# Designing a minibinder against a Vibrio helix-turn-helix protein

The binder covers a mostly helical surface of a Vibrio helix-turn-helix protein, where nonpolar side chains lie among charged and polar ones. It has 86 residues and meets this surface chiefly through its second and third helices and its C-terminal tail. All structures and effects on binding described here are computed, and none has been tested by experiment.

The target sequence, possibly one domain of the protein, is MTKKELHIYLMKEIMNTFSLIPKKAKQKEIAKILGISQPRVSELSRPEEFHYKFSIDKLLSLMEILNLQTSMKVLKGNSRKEVRKQIEELRGE

The starting binder is EEEEEREIERFVRRIASNKSYDALEALLTELLQTLRRLVARLNNASDEEEEELIEEIVFYLIKIRAIRRIIFEKGDEEDDDFFFSQ

Predicted complex (target, then binder):
Amino acid sequence: MTKKELHIYLMKEIMNTFSLIPKKAKQKEIAKILGISQPRVSELSRPEEFHYKFSIDKLLSLMEILNLQTSMKVLKGNSRKEVRKQIEELRGE
Amino acid sequence: EEEEEREIERFVRRIASNKSYDALEALLTELLQTLRRLVARLNNASDEEEEELIEEIVFYLIKIRAIRRIIFEKGDEEDDDFFFSQ
């Protein structure tokens, strides 16, 4: 697997995470969750065309946001507050 | 291949499916930390190192995906709305 193929793989993994949700998320909702613009989400959904616009480090940051959001489904109390804080930092808030 | 990815997912699912929520979160965090280190090495890698590092990165991505799916299955359906709320 090449670096280009890894970029495409990561972009697909990010977008496939939203397929796990029973309700189909709209691109503006995905943008809000990831902390990026809606046009950037459109680029994520077309990895063969737009892989060069995302660094692997940026893609990892997006994956971390998704994994922390996933953990929010099962965390309570202070752990939940700590995770919310990490998400805000990754979004640049 | 994709069949190898499914075998890894089945293995991770068998080991991780009985873990507590805290244990799953901790494991996910640890895997992401390892992934960051591998990507840092990839950014400085020689051509000889690159292919091996990419394969290792993909191996960790498959583990992370499997654990994420387990958390979604264990999670309360009433909590799905936090994905869409601020």
């Amino acid at each position: 697997m090449t670096k280009k193929e890894l970029h495409i793989y990561l972009m697909k993994e990010i977008m496939n995470t939203f397929s796990l949700i029973p309700k189909k998320a709209k691109q503006k909702e995905i943008a809000k969750i990831l902390g990026i613009s809606q046009p950037r989400v459109s680029e994520l959904s077309r990895p063969e065309e737009f892989h060069y616009k995302f660094s692997i480090d940026k893609l990892l940051s997006l994956m971390e946001i998704l994994n922390l959001q996933t953990s929010m489904k099962v965390l309570k109390g202070n752990s939940r507050k700590e995770v919310r804080k990490q998400i805000e930092e990754l979004r640049g808030e | 291949e994709e069949e190898e990815e499914r075998e890894i997912e089945r293995f991770v699912r068998r080991i991780a499916s009985n873990k507590s929520y805290d244990a799953l979160e901790a494991l996910l965090t640890e895997l992401l930390q390892t992934l960051r280190r591998l990507v840092a090495r990839l950014n400085n890698a020689s051509d000889e190192e690159e292919e091996e590092l990419i394969e290792e990165i993909v191996f960790y991505l498959i583990k992370i995906r499997a654990i994420r799916r387990i958390i979604f299955e264990k999670g309360d359906e009433e909590d799905d709305d936090f994905f869409f709320s601020q």

Each design introduces two binder mutations and is compared with the parent sequence, meaning the best one so far. Because the mutations come in pairs, their separate contributions are uncertain.

1. Y21->L with F72->M ranks about the same as the parent sequence. In the second helix, leucine keeps the tyrosine's contact with target V74. In the third, methionine holds target L20 but gives up I21, T70 and K73. New contacts nearby, including a salt bridge from binder D79 to target K73, may compensate. Neither mutation is kept.

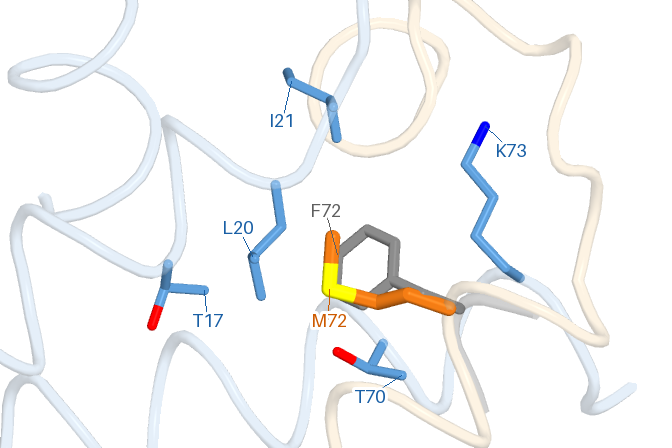
F72->M near target L20, I21, T70 and K73, with the old side chain gray, the new one orange and the target blue. The close-ups each come from a single predicted structure, whose polar contacts are dashed; the discussion ignores those that don't recur across predictions.

2. I54->M with D81->S is computed to be unfavorable, and the parent sequence stays. In the third helix, methionine reaches the same target residues as isoleucine: M1, T2, K3 and L6. Serine loses the tail aspartate's marginal contact with target K23. Binder V58 and L61 also leave target Y9 and L10, respectively, so the more flexible methionine may support neighboring packing less well.

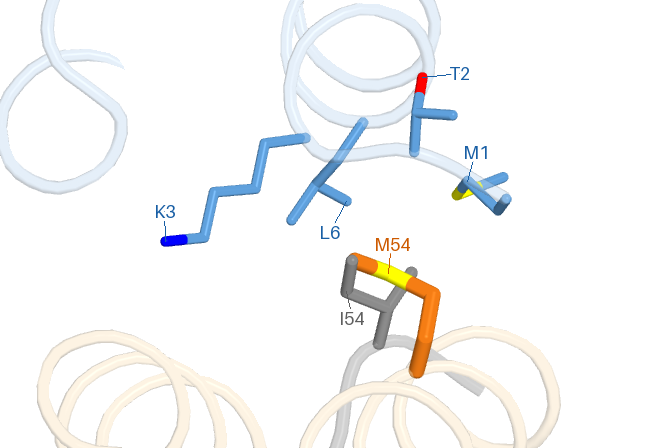
I54->M beside target M1, T2, K3 and L6.

3. L32->Y and F82->W leave predicted binding essentially unchanged and are dropped. In the second helix, leucine touches only target E64, whereas tyrosine adds M63 and hydrogen-bonds to N67. In the tail, tryptophan spreads from target M72 onto Q69, T70 and K73. Losses elsewhere, including binder V39 against target L60, may offset the broader coverage.

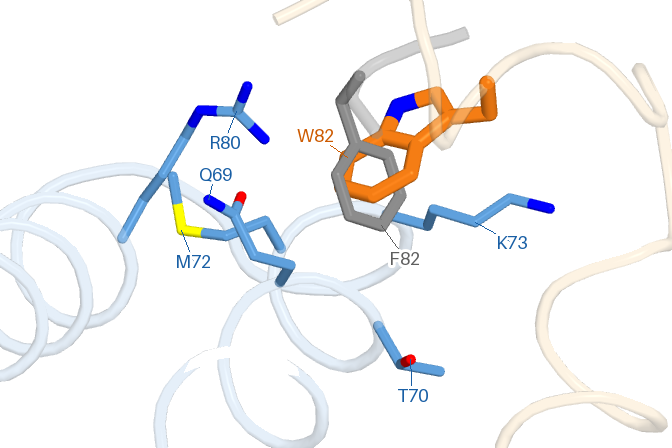
F82->W near target Q69, T70, M72 and K73, with the old binder overlaid on the new pose.

4. For I57->L with F84->M, the predicted loss is large, and both are discarded. Leucine only grazes target L6, which the third-helix isoleucine rests against. The tail phenylalanine covers target I21, A25, E29 and I33, but methionine finds no lasting contact. A flat ring may suit that largely nonpolar patch better than a flexible chain.

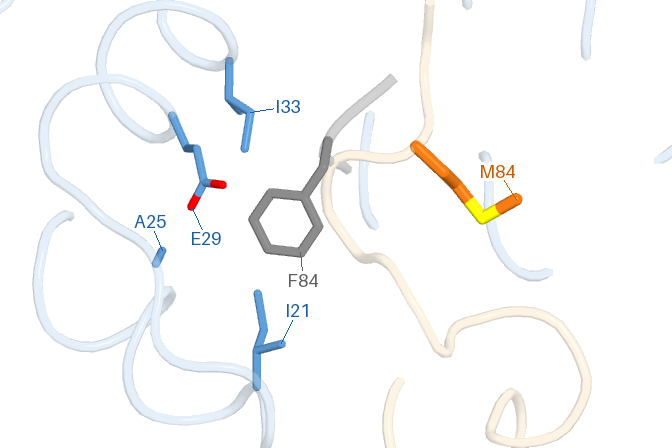
F84->M with target I21, A25, E29 and I33.

5. L32->Y combined with R36->N ranks far worse and is set aside. Both original second-helix residues meet target E64, the arginine through a salt bridge that short, neutral asparagine cannot make. The model gives no reliable placement for this binder, so new contacts cannot be read. Since tyrosine is tolerated in design 3, suspicion falls on asparagine or on the combination.

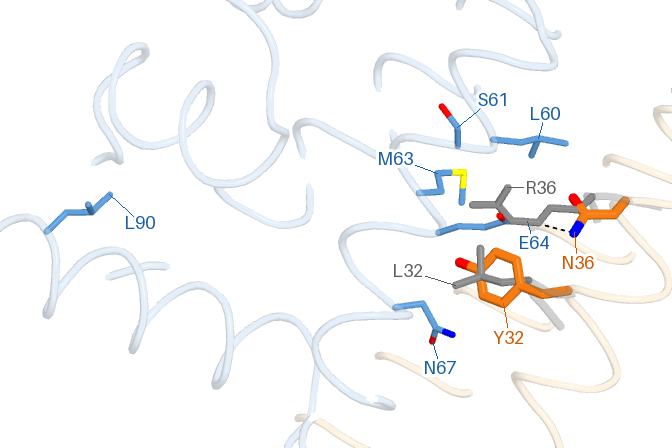
L32->Y and R36->N near target L60, M63, E64 and N67.

6. E5->I with D76->A is predicted to impair binding severely, so the parent sequence stands. Isoleucine cannot replace the first-helix glutamate's hydrogen bond to target Y9, and alanine loses a faint loop contact with target K73. Binder V58 and R65 also lose their interactions with target Y9, suggesting that the arrangement around this tyrosine matters.

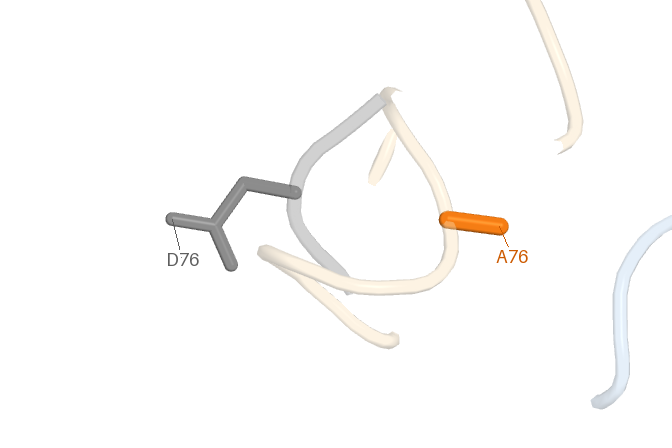
D76->A, with the old binder overlaid on the new pose and no target residue close enough to draw.

7. The pair E50->Q and I64->Y, both in the third helix, ranks worse and is not retained. Tyrosine turns a glancing contact with target M63 into packing and a hydrogen bond to its backbone. Glutamine, however, leaves target K3, plausibly because it lacks the glutamate's attraction to lysine. Binder R68 also trades its hydrogen bond to target T17 for one to T70.

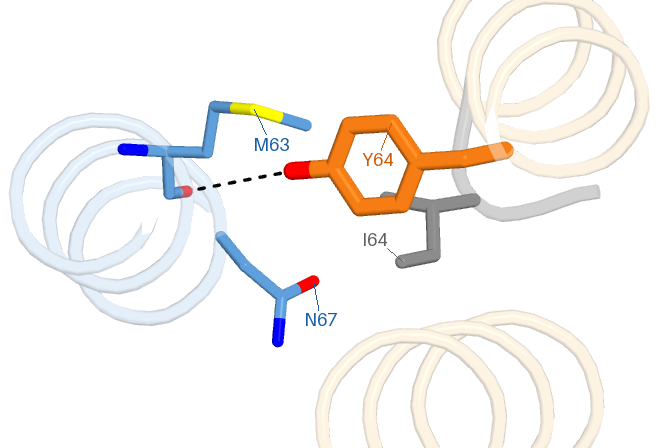
I64->Y beside target M63 and N67.

8. L32->K with E50->Y is predicted to destabilize the complex strongly, and neither is kept. The parent's contacts with target E64 and K3 cannot be followed, because the binder's position becomes uncertain. Lysine might seem a natural partner for target E64, but it also brings charge near nonpolar M63, while tyrosine removes an acid beside K3. Either could be responsible.

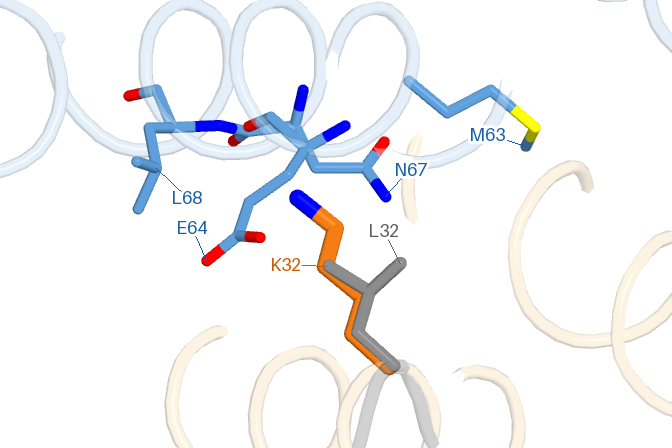
L32->K near target M63, E64, N67 and L68, with the variant overlaid on the earlier pose.

9. L32->F with L61->V is computed to be favorable, and this design becomes the parent sequence. Phenylalanine keeps target E64 and extends onto L60 and M63, nonpolar partners well suited to its ring. The smaller valine in the third helix retains target Y9 and M63 while exchanging L10 for E13. Enlarging one side chain and shrinking the other may improve the fit around M63, although binder R65 loses its hydrogen bond to target Y9.

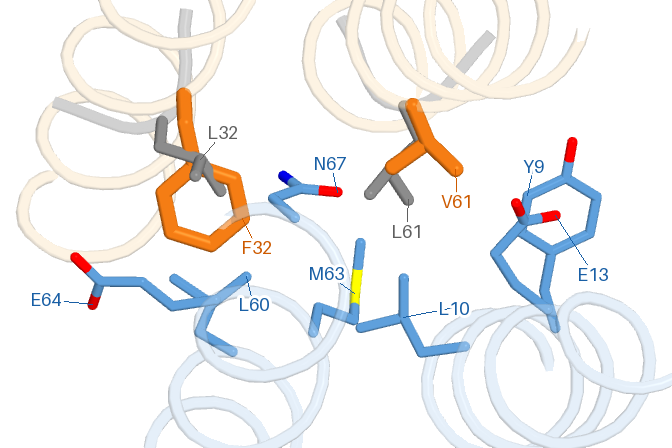
L32->F and L61->V around target Y9, L10, E13, L60, M63 and E64.

10. R36->W with R69->T makes no clear difference to the ranking and is not adopted. Tryptophan replaces the salt bridge to target E64 with a hydrogen bond and lies across D57, L60 and S61. Threonine, in the third helix, loses the arginine's contact with target L20. The charge at binder position 36 therefore looks replaceable when the side chain can still reach E64.

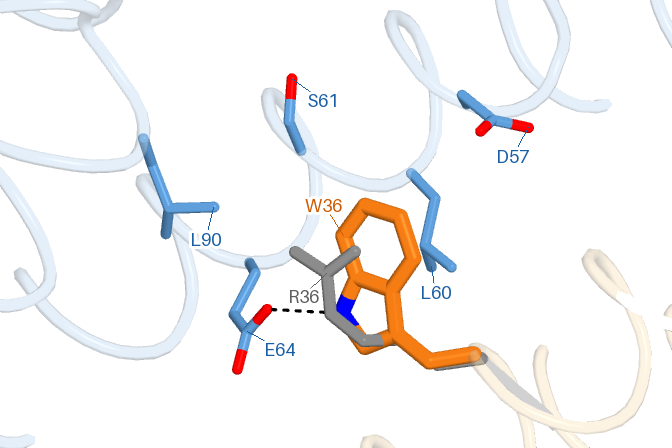
R36->W beside target D57, L60, S61 and E64.

11. R65->L with F84->W brings a large predicted loss, leaving the parent sequence in place. Leucine still touches target E13 from the third helix but cannot form the arginine's salt bridge. Tryptophan fails to hold the target patch of I21, A25, E29 and I33, so an aromatic ring alone seems insufficient there.

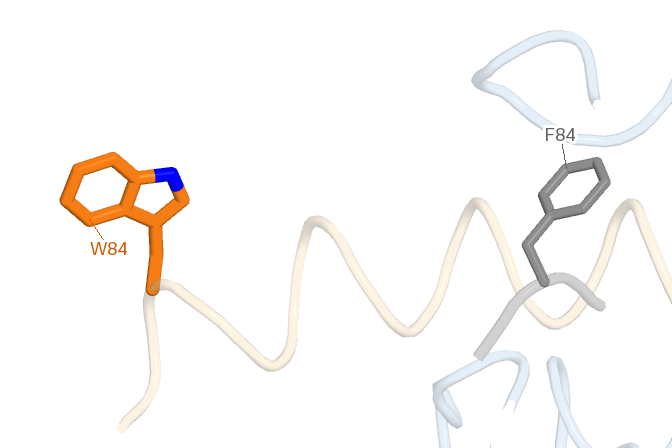
F84->W, with the old binder overlaid on the new pose and no target residue within drawing range.

12. With E25->S and L42->I, both in the second helix, predicted binding stays about level, and neither is carried forward. Serine exchanges the glutamate's packing against target L75 for a hydrogen bond to S71. Isoleucine loses the leucine's contact with target K3. The small polar gain may balance the lost packing.

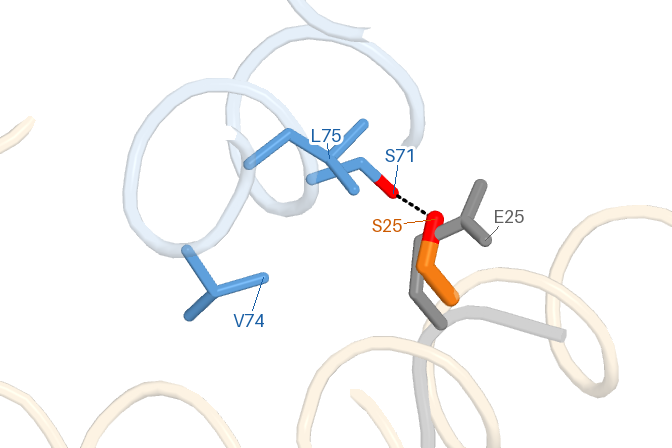
E25->S near target S71, V74 and L75.

13. N43->Y and I62->A rank on a par with the parent sequence, which is retained. Tyrosine loses the second-helix asparagine's hydrogen bond to target D57 and finds no substitute. Alanine, like the third-helix isoleucine before it, only brushes target Y9, while binder R65 regains its hydrogen bond to that residue. Neither original side chain appears essential.

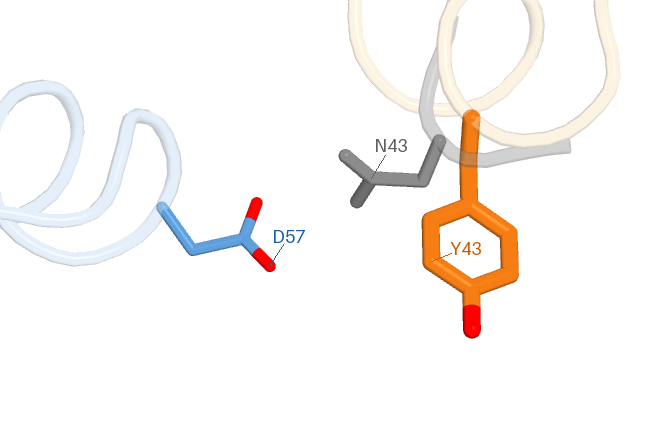
N43->Y near target D57.

14. I71->D with F72->H is predicted to destabilize the complex and is rejected. Near the end of the third helix, aspartate loses target T70, and histidine leaves L20 and T70 for a slight contact with K76. The binder shifts, with its Y21 leaving target V74. These polar replacements probably suit the local methyl-rich surface poorly.

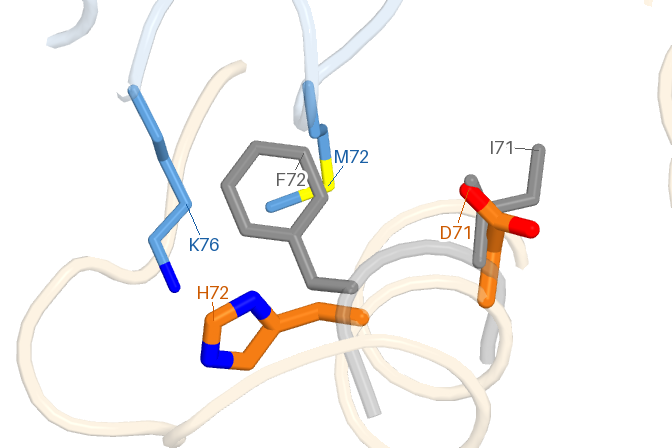
I71->D and F72->H near target M72 and K76, with the old binder overlaid on the new pose.

15. The tail mutations D81->W and Q86->D are computed to be neutral and are not kept. Tryptophan trades a salt bridge with target K23 for packing against K73. The terminal residue stays peripheral, skimming target R84 instead of Q69, M72 and R80. These positions seem to tolerate quite different chemistry.

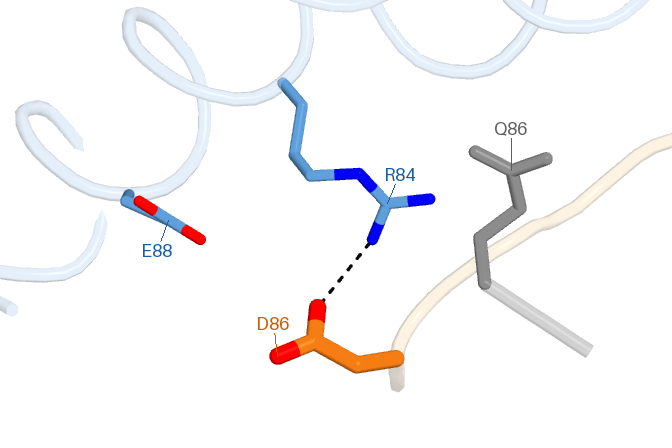
Q86->D near target R84 and E88, with the old binder overlaid on the new pose.

16. A predicted loss follows from R69->K with F83->N, so the parent sequence remains. Lysine preserves the contact with target L20, but asparagine abandons the tail phenylalanine's contacts with target I21, I33 and Q69. Removing a ring from two isoleucines is the likelier cause, although binder R68 also loses its salt bridge to target E13.

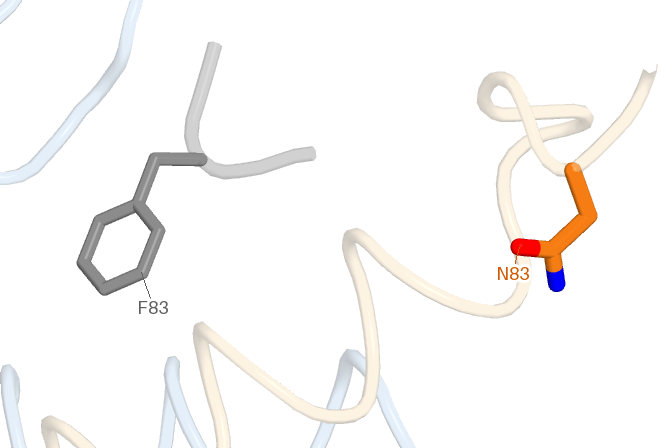
F83->N, with the old binder overlaid on the new pose and no target residue near enough to show.

17. L35->I with F84->V is predicted to impair binding and is discarded. Isoleucine maintains the second helix's contact with target L60, though binder F32 loses its own. Valine does not hold target I21, A25, E29 or I33. Methionine, tryptophan and valine all lose this patch, which suggests a preference for phenylalanine's particular shape, although each comes with another mutation.

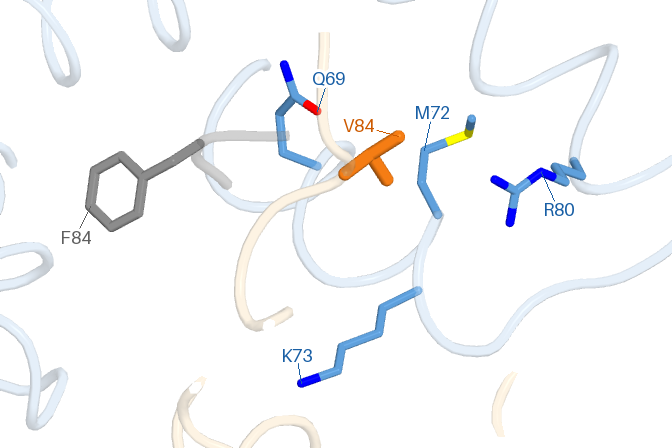
F84->V near target Q69, M72, K73 and R80, with the old binder overlaid on the new pose.

18. E25->V with D80->R ranks better and becomes the parent sequence. Valine keeps target L75 and adds packing against S71, plausibly a better match than a charged glutamate beside a leucine. In the tail, arginine only skims target P22, which the aspartate lay against, and K73, so its own contacts explain little. Binder F83 also gains a backbone hydrogen bond to target Q69.

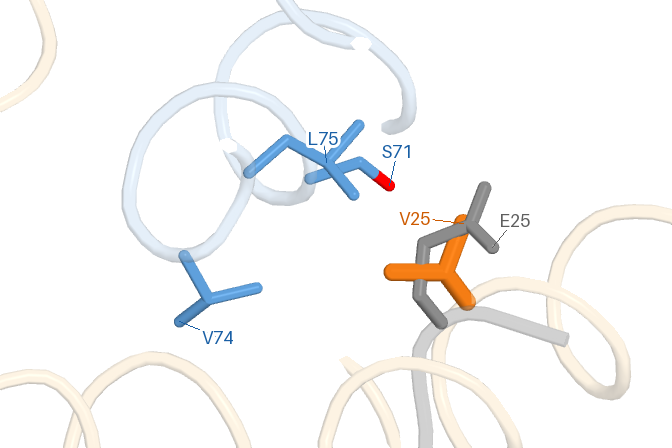
E25->V beside target S71, V74 and L75.

19. R36->H with R68->F produces no appreciable predicted change, and the parent sequence is kept. Histidine touches target L60 and replaces the salt bridge to E64 with a hydrogen bond. In the third helix, phenylalanine gives up a salt bridge to target E13 and hydrogen bonds to T17 and N67, instead lying against T17, L20 and N67. The binder shifts, and nonpolar contact may compensate for the lost polar network.

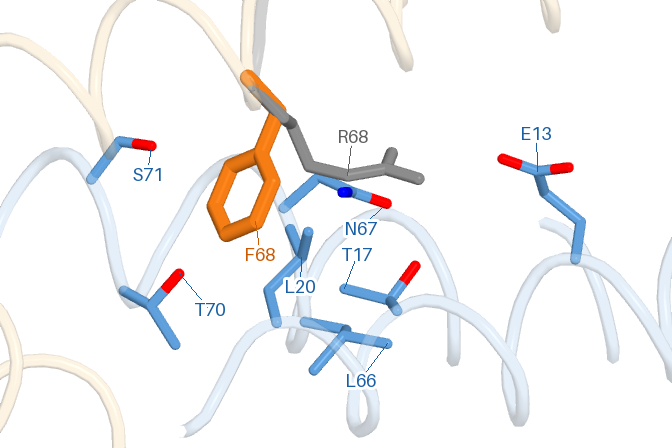
R68->F among target E13, T17, L20, N67 and T70.

The best overall is design 18, which carries E25->V, L32->F, L61->V and D80->R. It ranks far better than the starting binder, and its interface is modeled with confidence.

Its sequence is EEEEEREIERFVRRIASNKSYDALVALLTELFQTLRRLVARLNNASDEEEEELIEEIVFYVIKIRAIRRIIFEKGDEEDRDFFFSQ

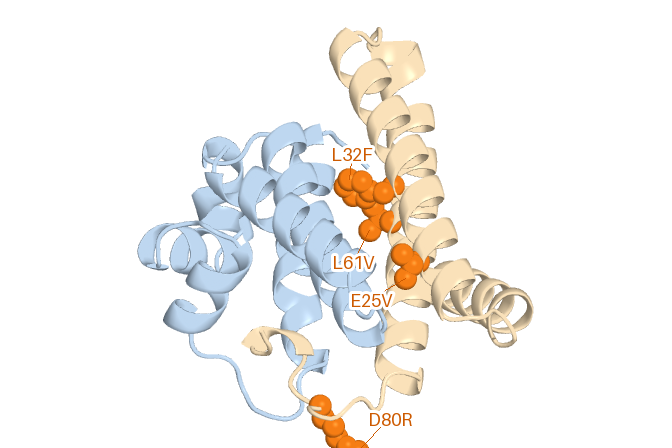
The final complex, with the target pale blue, the binder pale orange and the side chains that differ from the start as orange spheres.

For this target, the predictions favor a nonpolar helical face with well-placed polar partners. Binder F32 covers target L60, M63 and E64, supported by L35 and V39 against target L60. Binder V61 fits against target Y9, E13 and M63, while I54, I57 and V58 cover the target's N-terminal region. A small nonpolar residue at binder position 25 suits target S71 and L75. Nearby, positions 71 and 72 appear to need nonpolar side chains, and phenylalanines at 83 and 84 engage the patch around target I21 and I33.

Among polar contacts, the models favor keeping binder E5 at target Y9, E50 at target K3 and R65 at target E13. Position 36 accepts arginine, tryptophan or histidine, each able to bond to target E64. Positions 43, 62, 81 and 86 look permissive.

The changes to avoid, on these paired predictions, are lysine at 32, asparagine at 36, polar replacements at 71, 72 and 83, and swapping out F84. Extra contacts alone do not ensure a predicted gain, especially when established ones loosen elsewhere.